Swapping side chains in a nanobody against the Preu2 carrier domain

The starting design is a 113-residue nanobody (VHH) with no well-defined position on its target, the carrier domain of the reducing polyketide synthase Preu2 from Preussia isomera. Every structure and every effect on binding described here is computed rather than measured.

Target sequence: SSSHDIIRNGLVERLSVLLQVDVKQIDEDISLLDMGIDSLVASEIGSWARKELRVQIPHSMIFGGASVANIVDFAVAHL

Starting design: QVQLQESGGGLVQPGGSLRLSCAASGTGASFYAAGWYRQAPGKERELVASILGRDFTYYAESVEGRFTISRDNVKNTLYLQMNSLKPEDTAMYYCRDLRTRSWGQGTQVTVSS

Co-folded model of the target and the binder:
Amino acid sequence: SSSHDIIRNGLVERLSVLLQVDVKQIDEDISLLDMGIDSLVASEIGSWARKELRVQIPHSMIFGGASVANIVDFAVAHL
Amino acid sequence: QVQLQESGGGLVQPGGSLRLSCAASGTGASFYAAGWYRQAPGKERELVASILGRDFTYYAESVEGRFTISRDNVKNTLYLQMNSLKPEDTAMYYCRDLRTRSWGQGTQVTVSS
Repeated sequence: SSSHDIIRNGLVERLSVLLQVDVKQIDEDISLLDMGIDSLVASEIGSWARKELRVQIPHSMIFGGASVANIVDFAVAHL
Repeated sequence: QVQLQESGGGLVQPGGSLRLSCAASGTGASFYAAGWYRQAPGKERELVASILGRDFTYYAESVEGRFTISRDNVKNTLYLQMNSLKPEDTAMYYCRDLRTRSWGQGTQVTVSS
């Protein structure tokens, strides 16, 4: 859907900046932990979701092994 | 349209167990992304547990270690196993299909001596 695509693209762009990788290198199906996030990046993702989407993503979800696809599904459901 | 029906609620003593079920019917039911929520009197509805995609699960801190979410893709049924129940778990419990944003009607869980 449009909301799904907009949120996915926004998260991927944010991660691209935070991790200093090309957006094409971001695999939405692997866990953020496997992509090498740390607590700072996790906090930035949480802030982005609150500010831009008005969605609260549980911090423990991000550190619990969620992928980009998981976070997008969650965020869309909680708009 | 997906229709969801919860069952398995009831009255139970502290320390007891209940297993909630949520049967999905209609076109598109899959529970590939799904959750259980609860609402106690006077409180907002809160997320209790979710299952996202193939096998990622999330639990609220208040239920972690006591509750287990699962699904049966053949039966299109979502489950919540609730162990070591406390009076604080008393609430109306709702299932939700996150892809369709559909809600069930709710099943009451009451934990009381």

Residues are numbered sequentially along each chain, not by an antibody scheme. Every swap is in the binder, whose three variable loops are CDR1, CDR2 and CDR3. Each design is built on and compared with the baseline, the best design so far.

1. What does S30N do in CDR1? Result: it ranks lower than the start. A small hydroxyl side chain becomes a larger amide, but neither version is placed reliably on the target, so no contact explains the difference.

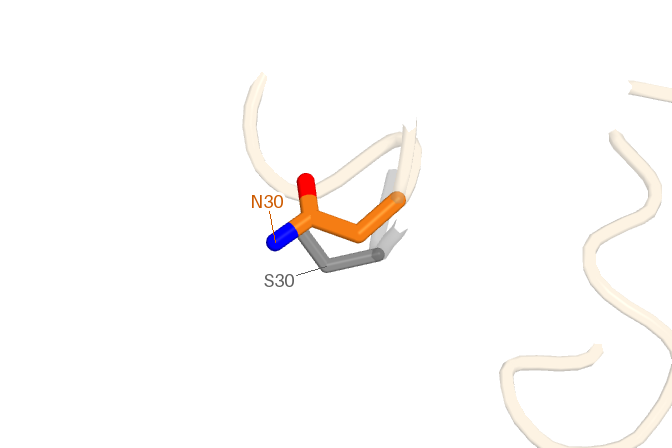
S30N, with the old side chain gray and the new one orange; target residues, blue in these close-ups, are too distant to appear here. The close-ups each come from a single predicted structure, whose polar contacts are dashed; some don't hold up in repeat predictions, and the text doesn't count them.

2. How does F56L fare in CDR2? Result: it is computed to be unfavorable. Leucine keeps the position hydrophobic while giving up the aromatic ring. The binder's placement is uncertain before and after, and the start remains the baseline.

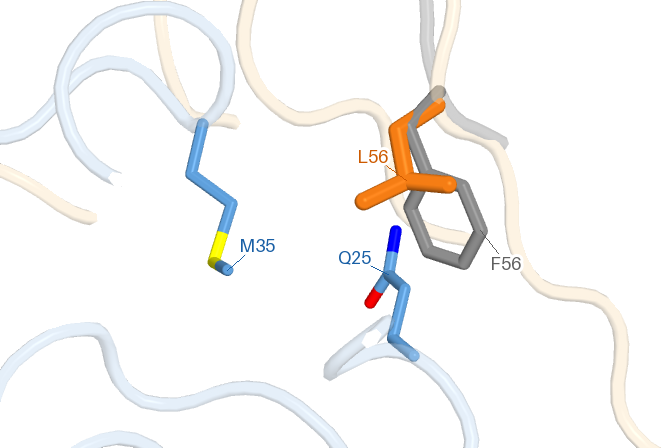
F56L near target Q25 and M35, with the old binder laid onto the new pose.

3. What about F56I? Result: a predicted loss. Isoleucine branches closer to the backbone than leucine does, but neither aliphatic replacement gives the binder a definite site, so the cause stays open.

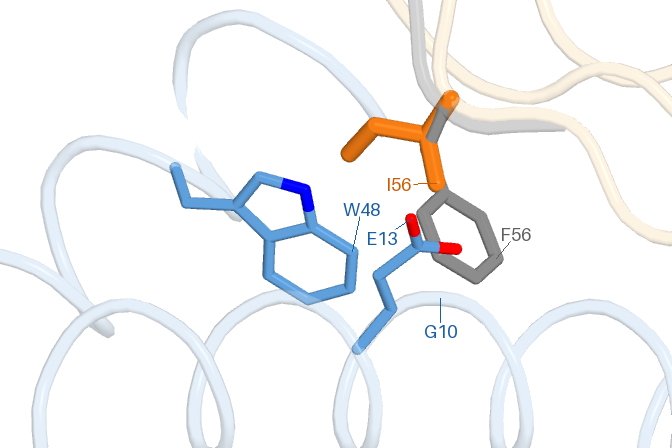
F56I near target G10, E13 and W48, with the old binder laid onto the new pose.

4. What happens when A29S and A33V are made together in CDR1? Result: the pair ranks worse. One swap adds a hydroxyl and the other adds branched hydrophobic bulk. There are still no dependable contacts to read, and neither swap can be blamed alone.

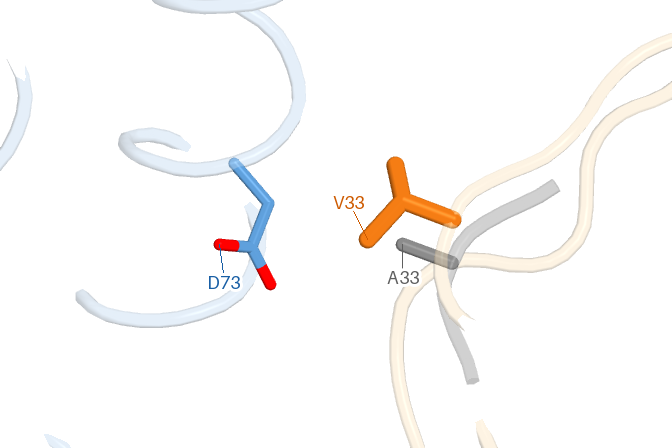
A33V beside target D73.

5. How does Y32D, also in CDR1, compare? Result: a predicted gain, and this design becomes the baseline. With a short acidic side chain in place of a large aromatic one, the binder now takes a defined position. Yet its D32 makes no persistent contact with the target. The benefit may be indirect, perhaps through the shape of the loop.

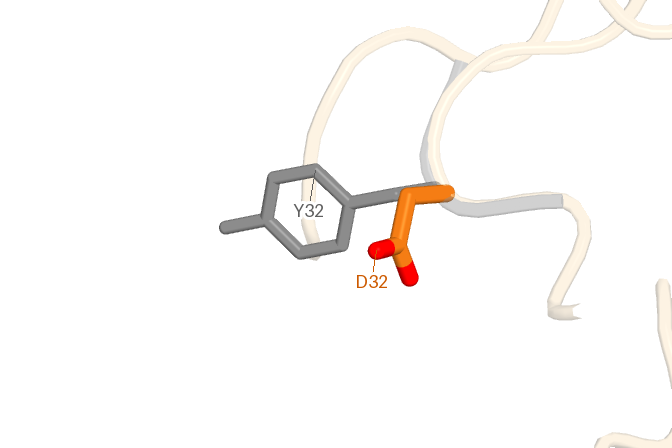
Y32D, with no target residue near enough to be drawn.

6. What does L98I do in CDR3? Result: a large predicted loss. Binder L98 rests against target A77, whereas the isoleucine version has no reliable placement. The two side chains differ only in branching, and the contacts do not show why that matters so much on this baseline.

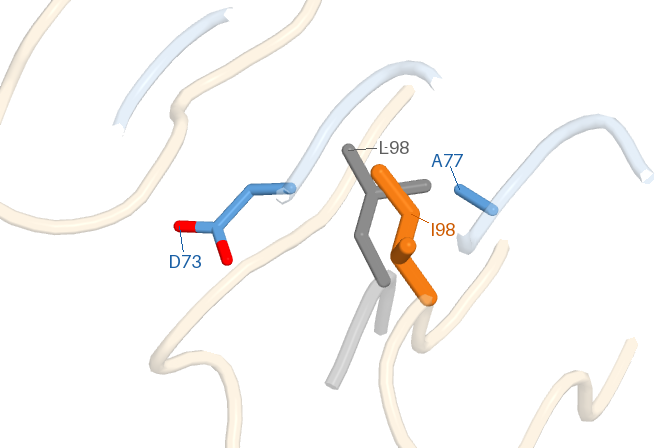
L98I with target D73 and A77.

7. What follows from G53K in CDR2? Result: it ranks far lower. Binder G53 only grazes target N70, and with lysine the arrangement of the complex becomes uncertain. Lysine adds length and positive charge and restricts the backbone, but the contacts do not say which of these matters here.

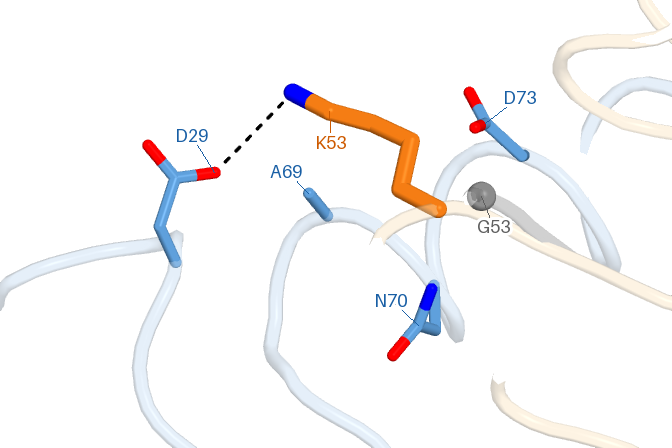
G53K with target D29, A69, N70 and D73.

8. How do Y58V in CDR2 and R101W in CDR3 fare together? Result: they are predicted to be strongly deleterious. In the baseline, binder Y58 lies against target P58 and M61, and binder R101 hydrogen-bonds to the backbone of target V76. The new design has no settled position. Losing the broad tyrosine ring or the arginine's hydrogen bond could be responsible, but the effects cannot be separated.

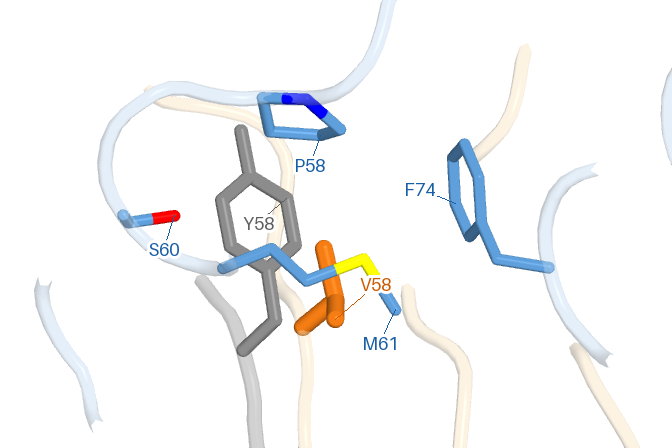
Y58V with target P58, S60, M61 and F74.

9. What about F31L in CDR1 with L98V in CDR3? Result: the design ranks far worse. Binder F31 has no lasting target contact and binder L98 meets target A77; after the swaps, the placement is unreliable. Valine may be too short for that helical surface, although it is not tested alone.

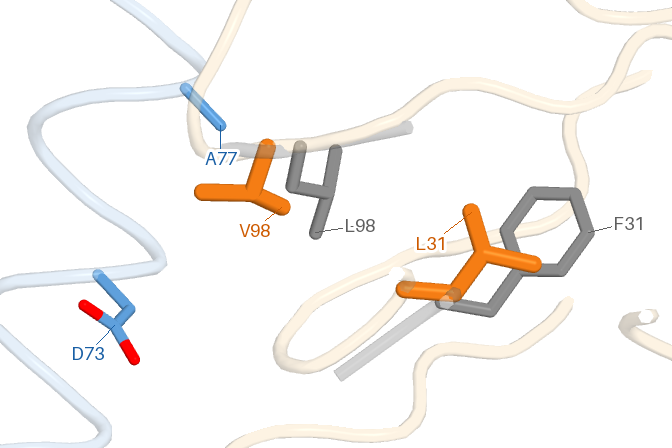
L98V and F31L, with target D73 and A77.

10. What does L52H do in CDR2? Result: it is computed to be highly unfavorable, leaving the Y32D design as the baseline. Binder L52 nestles against target M61 and N70, and its backbone hydrogen-bonds to that asparagine. With histidine, no clear binding position emerges. A rigid, polar ring plausibly suits this partly hydrophobic patch less well than leucine.

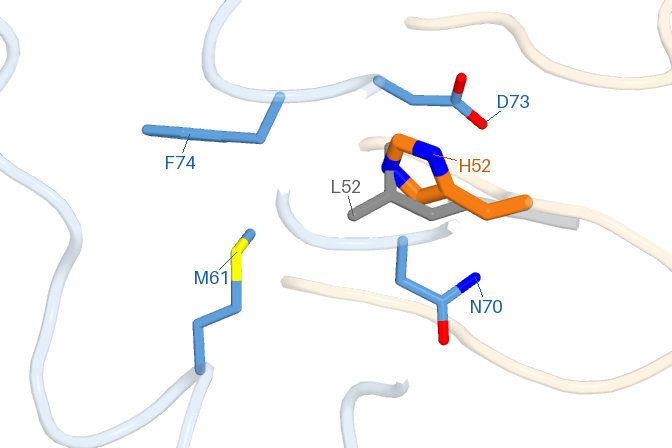
L52H with target M61, N70, D73 and F74.

11. What happens when R101E reverses a charge in CDR3? Result: a large predicted gain, and the swap joins Y32D in the baseline. Where arginine hydrogen-bonds to the backbone of target V76, glutamate leans on V76 and hydrogen-bonds to the backbone and side chain of target S3. A carboxylate is a good acceptor for backbone amides and serine hydroxyls near the start of a helix, which may explain the gain. The whole binder also shifts. Its framework Y37 trades a hydrogen bond to target H78 for one to the backbone of target A77, its L47 moves from target F74 to A77 and H78, and its L52 stops packing against target N70.

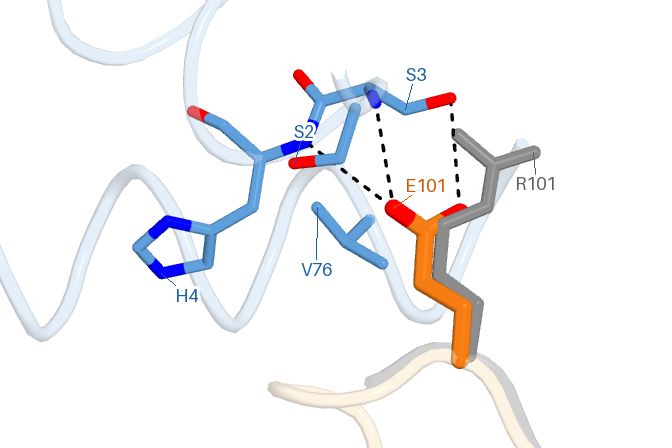
R101E with target S2, S3, H4 and V76, the old binder laid onto the new pose.

12. How does A33E fare in CDR1? Result: it ranks lower. Binder A33 sits against target D73, and glutamate keeps that contact while bringing two negative charges close together. Repulsion is a likely cost. Elsewhere, the backbone of binder G53 gains a hydrogen bond to target N70, but binder F56, Y58 and L98 lose contact with target G64, H78 and V76, respectively.

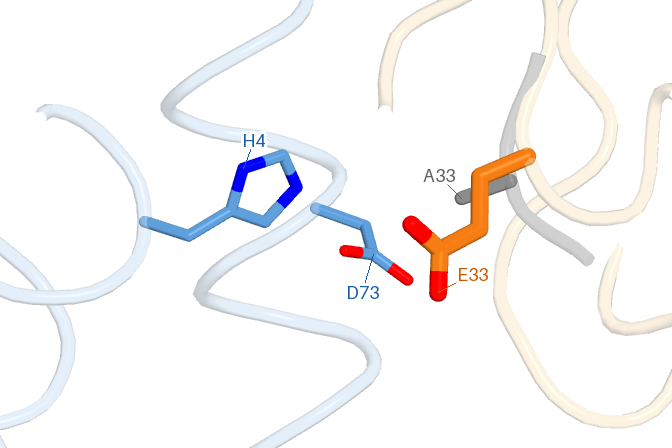
A33E with target H4 and D73.

13. What do F56N in CDR2 and E101I in CDR3 do together? Result: they are computed to be very unfavorable. Binder F56 spreads over target M61, G64, G65, A66 and N70, while binder E101 bonds to target S3 and touches V76. The swapped binder cannot be placed with any certainty. Asparagine lacks the broad nonpolar face and isoleucine lacks a side-chain acceptor, so either could contribute.

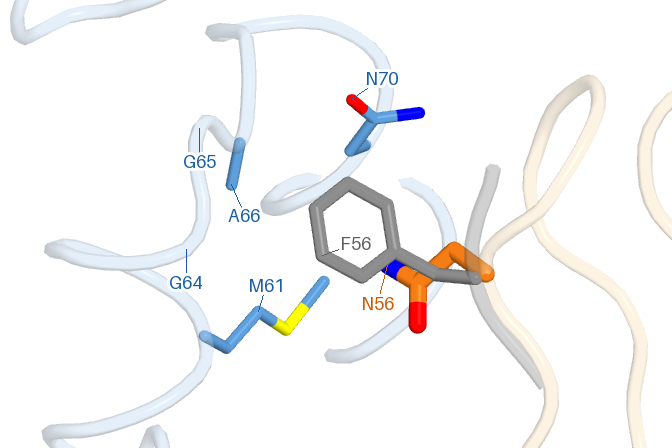
F56N with target M61, G64, G65, A66 and N70, the variant laid onto the earlier design's pose.

14. How does F31L paired with L98I compare? Result: the pair is predicted to be beneficial, and both swaps enter the baseline. Binder position 31 has no consistent target contact with either side chain. Binder I98 keeps leucine's contacts with target V76 and A77 and also reaches D73. Binder R99 moves from target H4 to D73, while the backbone of binder L52 loses its hydrogen bond to target N70. Broader packing along the helix may help. However, L98I alone ranks far lower in design 6, and the reversal could reflect F31L, the shift that comes with R101E, or both.

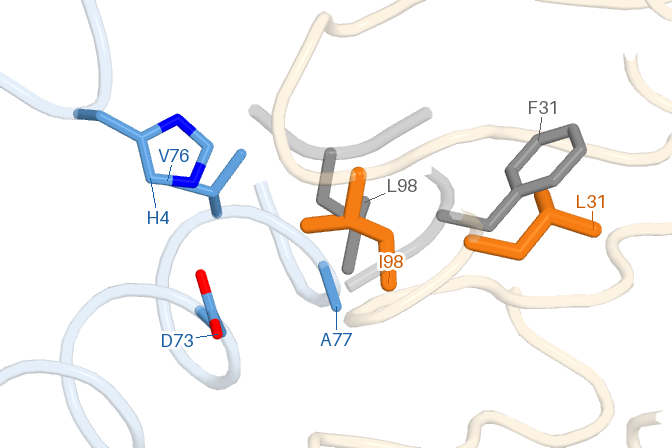
L98I and F31L, with target H4, D73, V76 and A77.

15. What does G53K do on this baseline? Result: it ranks higher and is carried forward. Binder G53 has no regular contact here, whereas K53 hydrogen-bonds through its backbone to target N70. Neighboring binder R54 also gains a hydrogen bond to the backbone of target G65. This suggests that lysine helps by positioning the loop, since no charge pairing appears. The same swap is a large predicted loss in design 7, so its effect depends on the swaps made since.

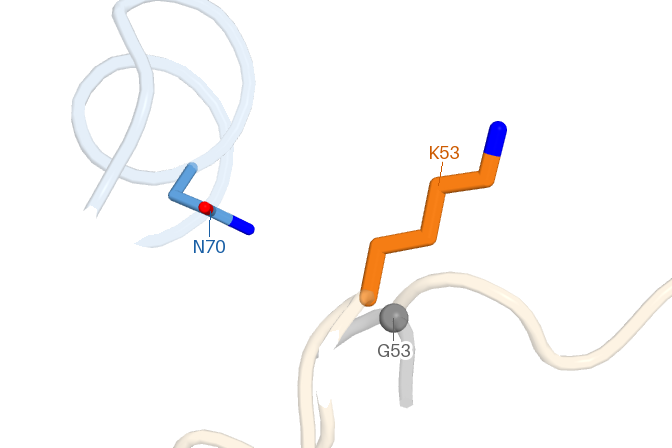
G53K beside target N70.

16. What about A33N in CDR1 with F56Y in CDR2? Result: the design ranks far worse, and the baseline stands. Before the swaps, binder A33 touches target D73 and binder F56 covers target M61, G64, G65, A66 and N70. Afterward, the binder's position is unresolved. Both swaps add bulk and polarity where the fit may be close, but neither is isolated.

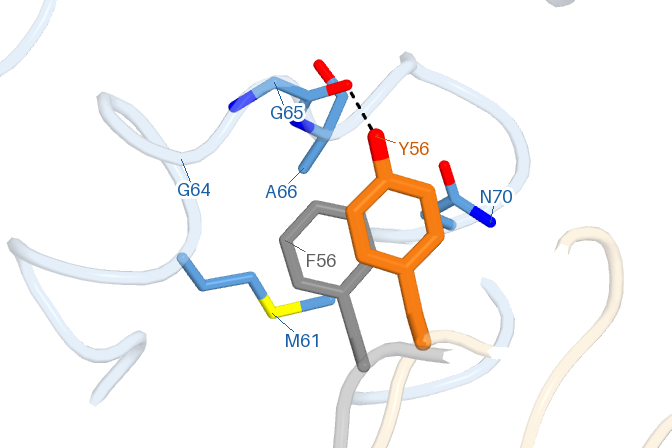
F56Y with target M61, G64, G65, A66 and N70.

The best design overall is design 15, which carries F31L, Y32D, G53K, L98I and R101E. It ranks far better than the start and has a well-defined predicted interface.

Final sequence: QVQLQESGGGLVQPGGSLRLSCAASGTGASLDAAGWYRQAPGKERELVASILKRDFTYYAESVEGRFTISRDNVKNTLYLQMNSLKPEDTAMYYCRDIRTESWGQGTQVTVSS

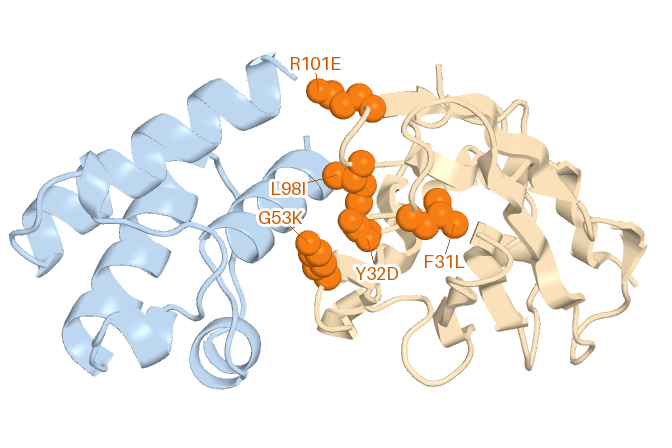
The whole final complex, with the target pale blue, the binder pale orange and the side chains that differ from the start as orange spheres.

What does this target want from a binder? The predictions favor covering its helical surface from N70 to H78, along with the neighboring M61 to A66 stretch and its N-terminus.

In the binder's CDR2, they favor hydrophobic and aromatic side chains: L52 against target D73 and F74, Y58 against target F74 and H78, and F56 across target M61, G64 to A66 and N70. Hydrogen bonds complete this side, from the backbone of binder K53 to target N70 and from binder R54 to the backbone of target G65.

In CDR3, they favor a branched hydrophobic I98 against target D73, V76 and A77, and an acidic E101 near the target's N-terminal serines, where it bonds to S1 in the final model. Binder R99 forms a salt bridge with target D73, and binder R96 bonds to the backbone of target V76. From the framework, Y37 bonds to the backbone of target A77 and L47 lies against target A77 and H78. These last four binder positions, like R54, are untested by swaps.

In CDR1, the predictions favor a small alanine at 33, facing target D73, and aspartate over tyrosine at 32, for reasons the contacts leave open. They argue against an acid at binder position 33, histidine at 52 and, less directly, replacing F56 or Y58. K53 and I98 are favored only in the company of other swaps, so neither should be expected to help in a binder that sits differently.